This site poses a problem of mixed chemistry. The target, large ribosomal subunit protein uL18, presents acidic and basic side chains close together on a helix, beside loops bearing aromatic rings and exposed backbone. A binder has to accommodate both charges while fitting the surface between them.

Target sequence: MKVDRKTATHRRHQRIRRKIAGTPEQPRLAVYRSNRHIYAQVIDDVHQRTLVAASTLEAPLRSGEEGTATCEAATAVGRLVAERAKEKGITAVVFDRGGKLYHGRVKAVADAAREAGLDF

The starting binder is a nanobody (VHH): QVQLVESGGGLVQPGGSLRLSCAASGITIRGRFVGWYRQAPGKQRELVARSSPSGILYYADSVKGRFTISRDNDKSTVYLQMNSLKPEDTAVYYCNIRYEDDDGINELRSWGQGTQVTVSS

Backbone model:
Amino acid sequence: MKVDRKTATHRRHQRIRRKIAGTPEQPRLAVYRSNRHIYAQVIDDVHQRTLVAASTLEAPLRSGEEGTATCEAATAVGRLVAERAKEKGITAVVFDRGGKLYHGRVKAVADAAREAGLDF
Amino acid sequence: QVQLVESGGGLVQPGGSLRLSCAASGITIRGRFVGWYRQAPGKQRELVARSSPSGILYYADSVKGRFTISRDNDKSTVYLQMNSLKPEDTAVYYCNIRYEDDDGINELRSWGQGTQVTVSS
Repeated sequence: MKVDRKTATHRRHQRIRRKIAGTPEQPRLAVYRSNRHIYAQVIDDVHQRTLVAASTLEAPLRSGEEGTATCEAATAVGRLVAERAKEKGITAVVFDRGGKLYHGRVKAVADAAREAGLDF
Repeated sequence: QVQLVESGGGLVQPGGSLRLSCAASGITIRGRFVGWYRQAPGKQRELVARSSPSGILYYADSVKGRFTISRDNDKSTVYLQMNSLKPEDTAVYYCNIRYEDDDGINELRSWGQGTQVTVSS
């Protein structure tokens, strides 16, 4: 495959913008995507631990007609991770889009988490 | 050149009501998250109410049933109706809008200057 200028630009932007860190007071909401699944984690970077997580690997999200790698699945992941965060008293986070554009599945996770009441 | 201007704050007695307005210029609020935050002296700014692009509303537990957020997309104005006010509601209230930067890489926030709400007997 030819060298893709868009891909090279992504790598530079990703490197420059990778300064997002979570604290106990405002943990990091991180989104990861694979070809088959969508994952969200709320992370305390000071203590290097995941506080809550949700993904399309879980039974409630795995069995839908939407599949596991769609915007609809991302919405479900975002809602679930936000509900779990609130159950642990986490109300505010910093969003980490993982170097991806704020579109599609990444945006779907963020919008759903925000609608469920996370402050970011 | 996004600008938000809050108004409608003031001094009220407990049990009273106020309606806050936030006029947005330089941006349309249609299709965007808009919200109200407040900051009491010595405390962190907290989310009070939020309206999603699709009209889903969120309220902090401390204000549920007393406060109502609404918007007029055509007038680019966000409102907060505050009823049954308590001394604990005393704070500077800020409106907020979320949008993307020009190249769509980052999500940005704009805040207004705030409007003071004071609830005391």

Residues are numbered sequentially along each chain, not by an antibody scheme. None of these binders has been made or tested, so every structure and outcome is computed. All mutations are in the binder, and each design is built on and compared with the baseline, the best design so far.

## Design 1: positions 98 and 105

Q: Is this binder improved by p.Arg98Ile and p.Ile105Asp in CDR3?

A: It appears so, by prediction. Ile98 still rests against target Arg114, without the old clash of positive charges. It gives up a hydrogen bond to the backbone of target Phe120, which binder Arg109 takes over, itself now near Arg114. Asp105 stays against target Leu101 and adds a backbone hydrogen bond to target Arg97. Either mutation could be responsible, and both enter the baseline.

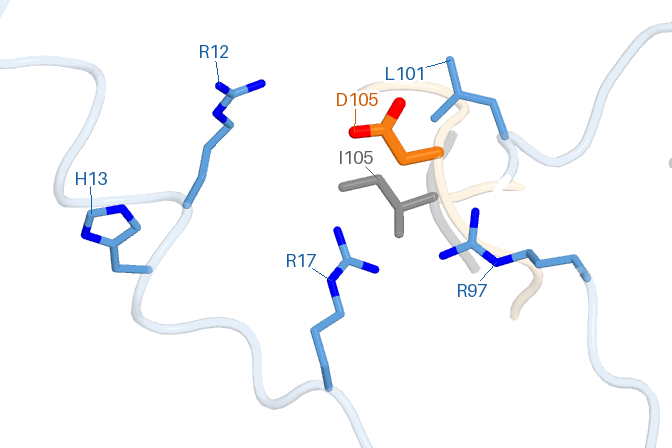
The site of p.Ile105Asp with target Arg97 and Leu101; close-ups show old side chains in gray, new ones in orange and target residues in blue. Throughout, dashed lines are the polar contacts of just the one model drawn; the discussion ignores those that don't recur across predictions.

## Design 2: positions 33 and 56

Q: Could you check whether p.Phe33Trp in CDR1 and p.Ile56Leu in CDR2 give the target a stronger partner?

A: No, a weaker one is predicted. Trp33 keeps phenylalanine's contacts with target Asp111, Arg114 and Glu115 and adds a hydrogen bond to Asp111, while Leu56 still touches Glu115. However, binder Ser52 loses its packing against Glu115, and binder Ser54 its hydrogen bond there. The larger ring may displace these neighbors.

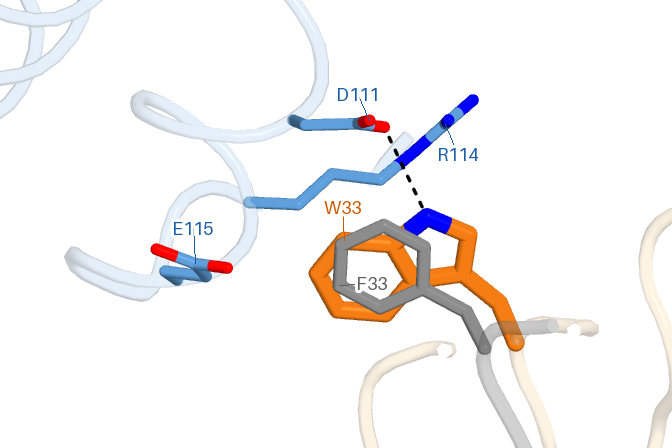
The site of p.Phe33Trp with target Asp111, Arg114 and Glu115.

## Design 3: positions 107 and 109

Q: In your view, do p.Glu107Gly and p.Arg109Val in CDR3 make the binder stick better?

A: No, predicted binding gets worse. Glu107 has a salt bridge to target Arg114 and both hydrogen-bonds to and lies against target Tyr102, which glycine only grazes. Val109 loses arginine's hold on target Phe120, and binder Ile56 leaves target Glu115. Shortening both side chains probably removes too much contact.

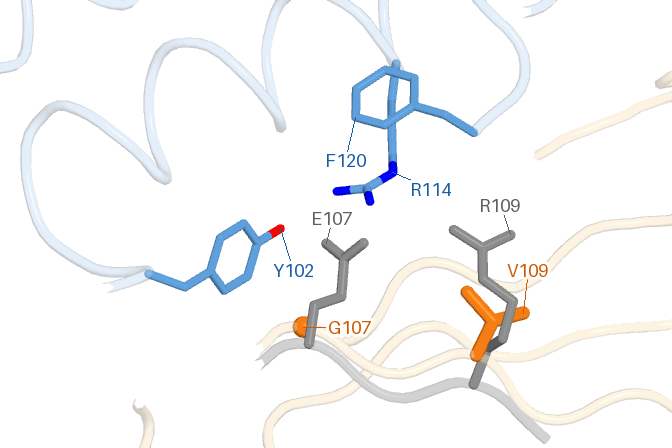
The sites of p.Glu107Gly and p.Arg109Val with target Tyr102, Arg114 and Phe120.

## Design 4: position 50

Q: Does p.Arg50Tyr in CDR2 improve the binder?

A: It appears not; predicted binding worsens sharply, with no reliable placement on the target. Although Arg50 sits near the like charge of target Arg114, it hydrogen-bonds to the backbone of target Leu118 and Phe120. Its long reach and multiple donors probably suit that backbone in a way tyrosine cannot match.

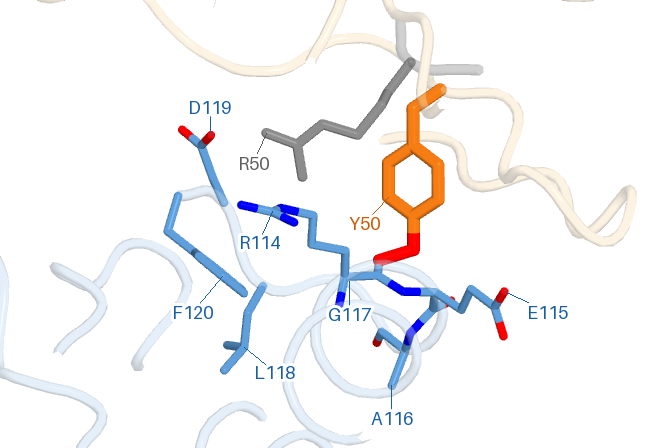
The site of p.Arg50Tyr with target Arg114, Leu118, Asp119 and Phe120.

## Design 5: positions 52 and 58

Q: Would p.Ser52Tyr and p.Tyr58Asp in CDR2 give the target a stronger partner than the baseline?

A: No, a much weaker one is expected, and the model cannot settle on a complex. In the baseline, Ser52 hydrogen-bonds to target Glu115 and Tyr58 covers target Gly117. Crowding at the first position or loss of the flat ring at the second could explain it.

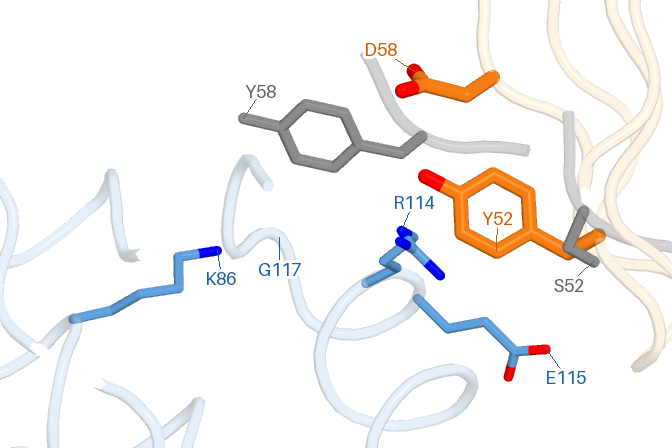
The sites of p.Ser52Tyr and p.Tyr58Asp with target Lys86, Glu115 and Gly117.

## Design 6: positions 98 and 109

Q: Do p.Ile98Val and p.Arg109Tyr in CDR3 help the binder stick?

A: No, they make modelled binding worse. Valine, one carbon shorter than isoleucine, scarcely reaches target Arg114. Tyr109 hydrogen-bonds to Arg114 and stays against target Phe120, but loses arginine's bond to the Phe120 backbone. Either loss may outweigh the new bond.

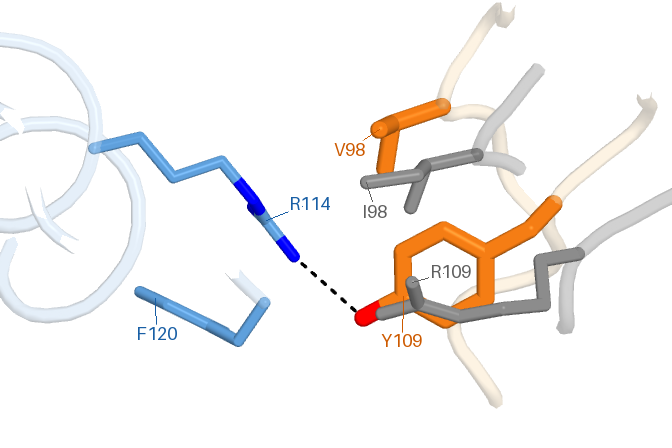
The sites of p.Arg109Tyr and p.Ile98Val with target Arg114 and Phe120.

## Design 7: positions 52 and 103

Q: Is the binder improved by p.Ser52Tyr in CDR2 with p.Asp103Tyr in CDR3?

A: It appears not; computed binding is far worse, and the docking is uncertain. Asp103 has no lasting target contact, whereas Ser52 fits against target Glu115. Both designs with Tyr52 fare badly, suggesting little room there, though neither tests it alone.

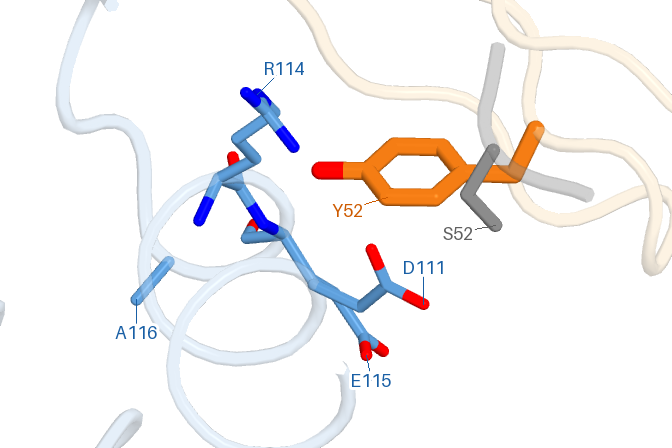
The site of p.Ser52Tyr with target Asp111, Arg114 and Glu115.

## Design 8: position 98

Q: Could you check whether p.Ile98Tyr in CDR3 makes a stronger partner for the target?

A: No, the prediction is a far weaker one, with no dependable binding mode. This mutation stands alone, so the loss belongs to position 98. Isoleucine fits against target Arg114, where a rigid aromatic ring probably takes up the wrong space.

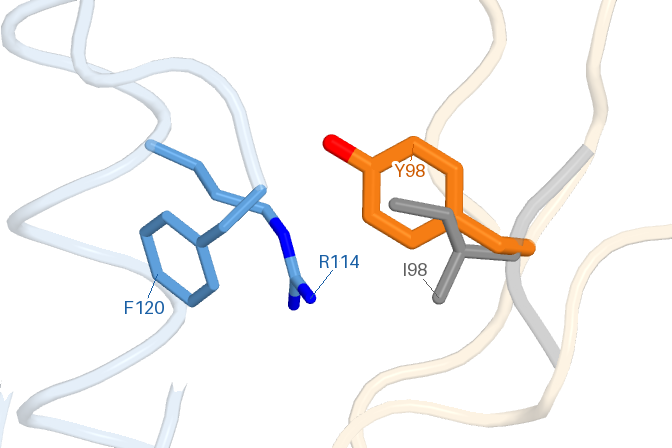
The p.Ile98Tyr variant laid onto the baseline pose, with target Arg114 and Phe120.

## Design 9: positions 102 and 109

Q: Would you expect p.Asp102Arg and p.Arg109Phe in CDR3 to make the binder stick better?

A: No, binding is predicted to worsen. Binder position 102 makes no persistent contact with either charge. The binder docks differently, with Phe109 against target Arg18 and Ile20, in place of arginine's contact with target Phe120. Losing that backbone hydrogen bond may help release the original arrangement.

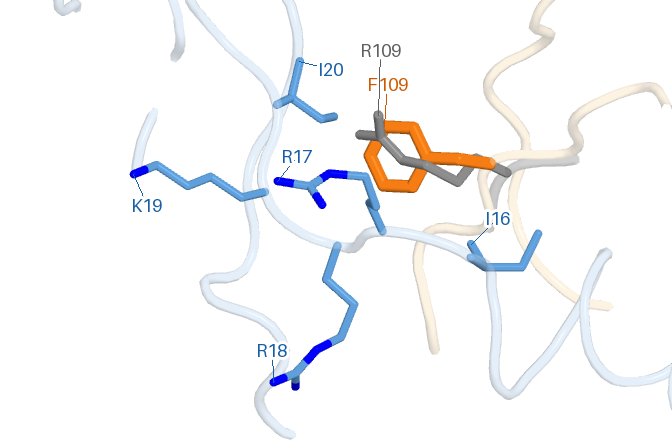
The site of p.Arg109Phe, with the old binder laid onto the new pose beside target Arg18 and Ile20.

## Design 10: positions 50 and 98

Q: Do p.Arg50Asn in CDR2 and p.Ile98Glu in CDR3 improve the binder?

A: It appears not; predicted binding falls steeply, leaving no trustworthy complex. Asparagine is probably too short for arginine's bonds to the backbone of target Leu118 and Phe120. Glu98 could in principle pair with target Arg114, but replaces a nonpolar contact with a charge that is costly to bury.

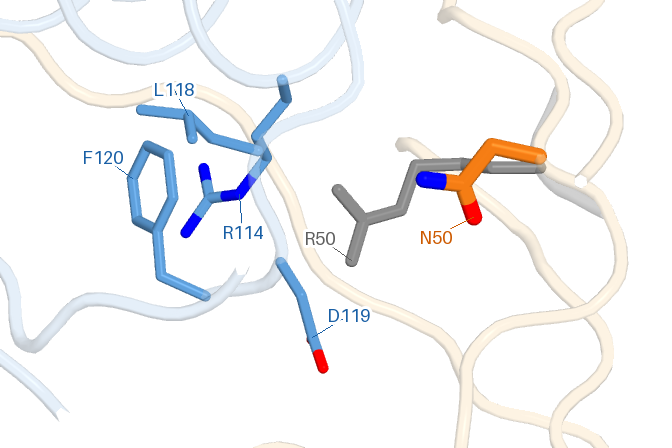
The p.Arg50Asn variant laid onto the baseline pose, with target Arg114, Leu118 and Phe120.

## Design 11: position 107

Q: Does p.Glu107Pro in CDR3 give the target a stronger partner?

A: Yes, a stronger one is predicted, and it becomes the baseline. Pro107 keeps the packing against target Tyr102, but drops the hydrogen bond to it and the salt bridge to target Arg114. Binder Arg109 trades its bond to the target Phe120 backbone for a salt bridge with target Asp119, away from Arg114. Binder Ser54 loses its bond to target Glu115. Proline may stiffen the loop while still offering Tyr102 a surface, which glycine hardly does.

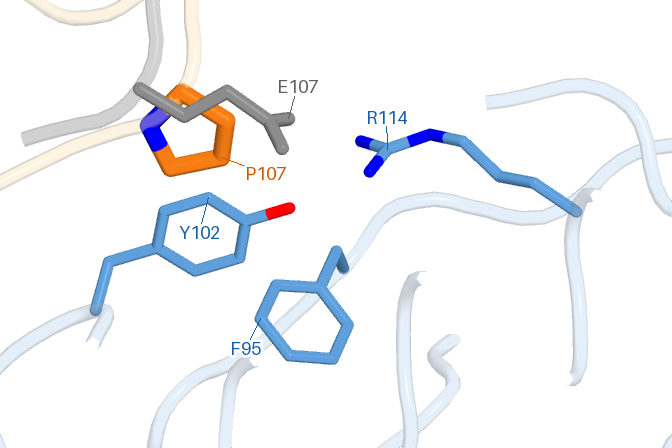
The site of p.Glu107Pro with target Phe95, Tyr102 and Arg114.

## Design 12: positions 50 and 104

Q: In your view, do p.Arg50Leu in CDR2 and p.Gly104Ile in CDR3 strengthen binding?

A: No, computed binding is much worse, and no convincing complex emerges. Leucine's side chain cannot donate arginine's hydrogen bonds to target Leu118 and Phe120. Gly104 only brushes target Tyr102, but a branched replacement might strain the loop.

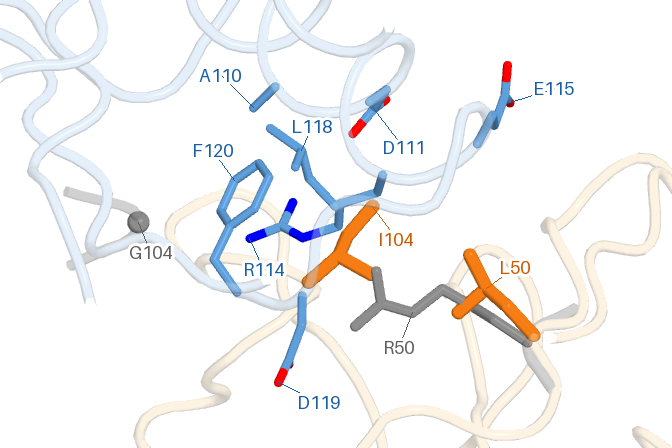
The p.Arg50Leu and p.Gly104Ile variant laid onto the baseline pose, with target Arg114, Leu118 and Phe120.

## Design 13: positions 56 and 100

Q: Is this binder improved by p.Ile56Arg in CDR2 and p.Glu100Asp in CDR3?

A: It appears so in the model, and both join the baseline. Asp100 exchanges packing on target Tyr102 for a salt bridge with target Lys107. Arg56 leaves target Glu115 and lies near target Arg79, a like charge that hardly explains a gain.

Elsewhere, binder Ser54 regains its bond to Glu115, binder Leu47 meets target Gly117, and binder Arg50 switches one backbone bond from target Phe120 to Arg114. Binder Asp105 loses its backbone bond to target Arg97. The new salt bridge is a plausible benefit, but is not tested alone.

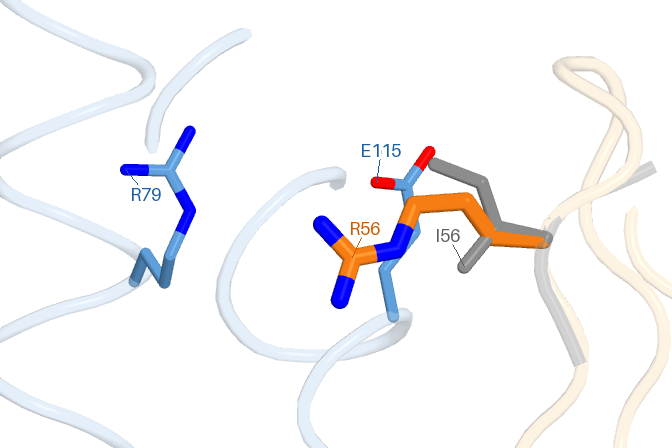
The site of p.Ile56Arg with target Arg79 and Glu115.

## Design 14: positions 98 and 105

Q: Could you check whether p.Ile98Asn and p.Asp105Trp in CDR3 make a stronger partner?

A: No, a far weaker one is predicted, without a reliable docking. In this baseline, Asp105 forms a salt bridge with target Arg97, which tryptophan cannot make. Asn98 puts a polar amide where isoleucine meets target Arg114. Both changes may hurt.

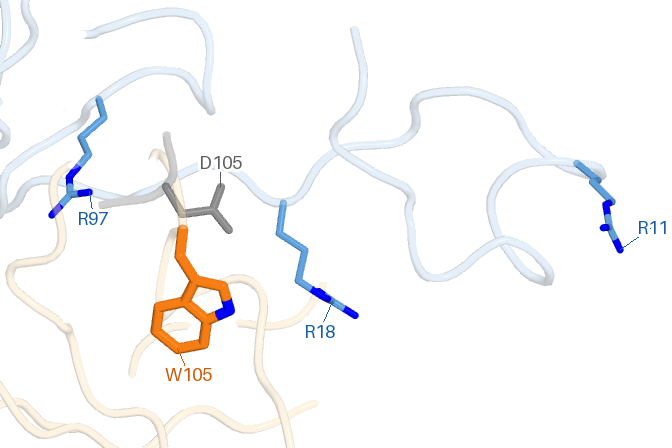
The site of p.Asp105Trp with target Arg11, Arg18 and Arg97.

## Design 15: position 33

Q: Does p.Phe33Thr in CDR1 make the binder stick better?

A: No, it makes predicted binding far worse, and the binder's placement becomes uncertain. Phe33 spans target Asp111, Arg114 and Glu115 on the helix. Threonine is probably too small to cover that patch.

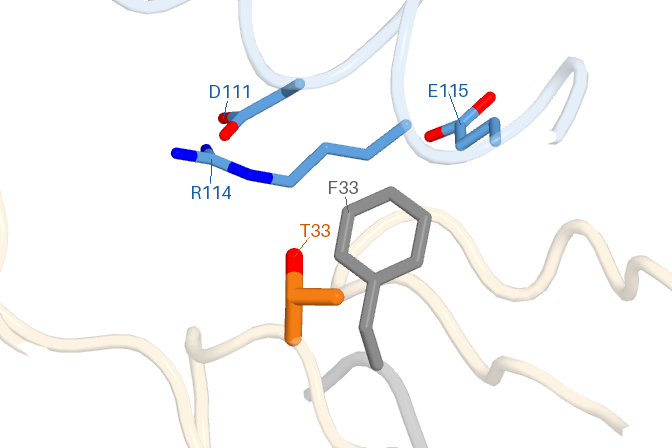
The site of p.Phe33Thr with target Asp111, Arg114 and Glu115.

## Design 16: positions 33 and 58

Q: Do p.Phe33His in CDR1 and p.Tyr58Trp in CDR2 improve the binder?

A: It appears not; predicted binding barely changes, so the baseline stays. His33 hydrogen-bonds to target Asp111 and touches it and Arg114, but loses target Glu115. Trp58 still covers target Ala116 and Gly117, adding a bond to the Ala116 backbone, while binder Lys64 approaches the like charge of target Lys86. Gains and losses may cancel, with rings retained at both positions.

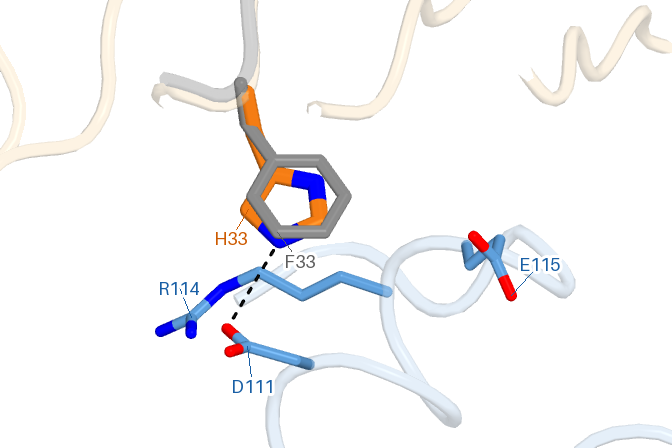
The site of p.Phe33His with target Asp111, Arg114 and Glu115.

## Design 17: positions 103 and 106

Q: Would p.Asp103Tyr and p.Asn106Ile in CDR3 give the target a stronger partner?

A: No, a much weaker one is expected. Position 103 has no stable contact before or after. Ile106 loses asparagine's hydrogen bond to target Arg97 and hardly reaches it, and binder Leu47 leaves target Gly117. The lost bond is a likely cause, although Tyr103, present in two poor designs, could act indirectly.

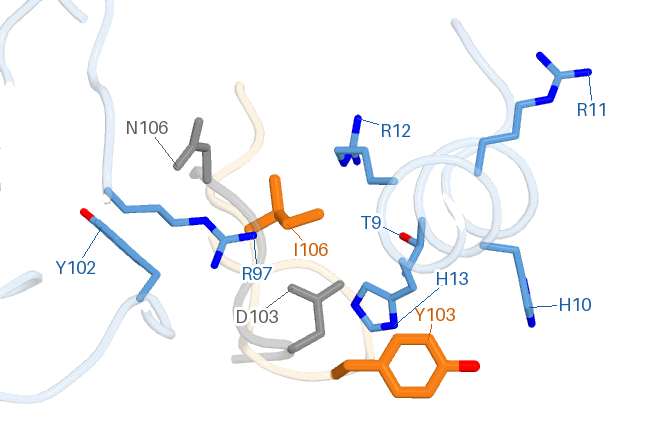
The sites of p.Asn106Ile and p.Asp103Tyr with target His10, Arg97 and Tyr102.

## Design 18: positions 107 and 109

Q: In your view, do p.Pro107Ile and p.Arg109Met in CDR3 help the binder stick?

A: No, modelled binding drops sharply, with no credible complex. Isoleucine lacks the constrained ring that Pro107 sets against target Tyr102. Methionine might still lie on target Phe120, but cannot replace arginine's salt bridge to target Asp119. Their separate costs are unknown.

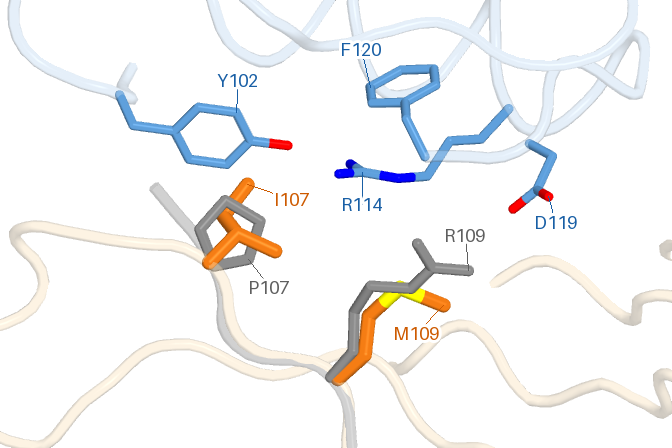
The p.Pro107Ile and p.Arg109Met variant laid onto the baseline pose, with target Tyr102, Asp119 and Phe120.

## What the target wants

Design 13 is the best overall, carrying p.Ile56Arg, p.Arg98Ile, p.Glu100Asp, p.Ile105Asp and p.Glu107Pro. It is predicted to bind far better than the starting nanobody, with a confidently modelled interface.

Its sequence is: QVQLVESGGGLVQPGGSLRLSCAASGITIRGRFVGWYRQAPGKQRELVARSSPSGRLYYADSVKGRFTISRDNDKSTVYLQMNSLKPEDTAVYYCNIIYDDDDGDNPLRSWGQGTQVTVSS

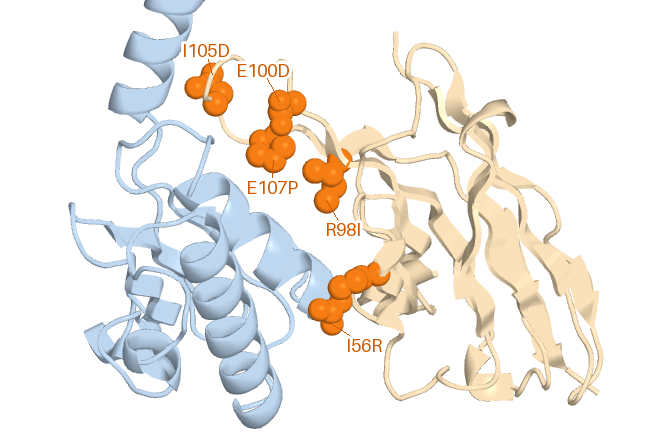
The whole final complex, with the target pale blue, the binder pale orange and the side chains that differ from the start as orange spheres.

The predictions favor surrounding target Arg114 with three binder residues: a ring at 33, arginine at 50 to reach the target backbone, and compact, nonpolar isoleucine at 98. Single mutations support all three, as well as proline at 107 against target Tyr102.

With less direct evidence, they favor small Ser52 beside target Glu115 and an aromatic at binder position 58 over target Gly117. In CDR3, they favor Asp100 facing target Lys107, Asp105 and Asn106 facing target Arg97, and Arg109 facing target Asp119, which framework Tyr37 also hydrogen-bonds.

The predictions argue against bulky rings at binder positions 52 and 98, a small side chain at 33, and replacing Arg50 merely because a like charge lies nearby. An extra hydrogen bond or salt bridge appears to matter less here than how well the whole interface fits.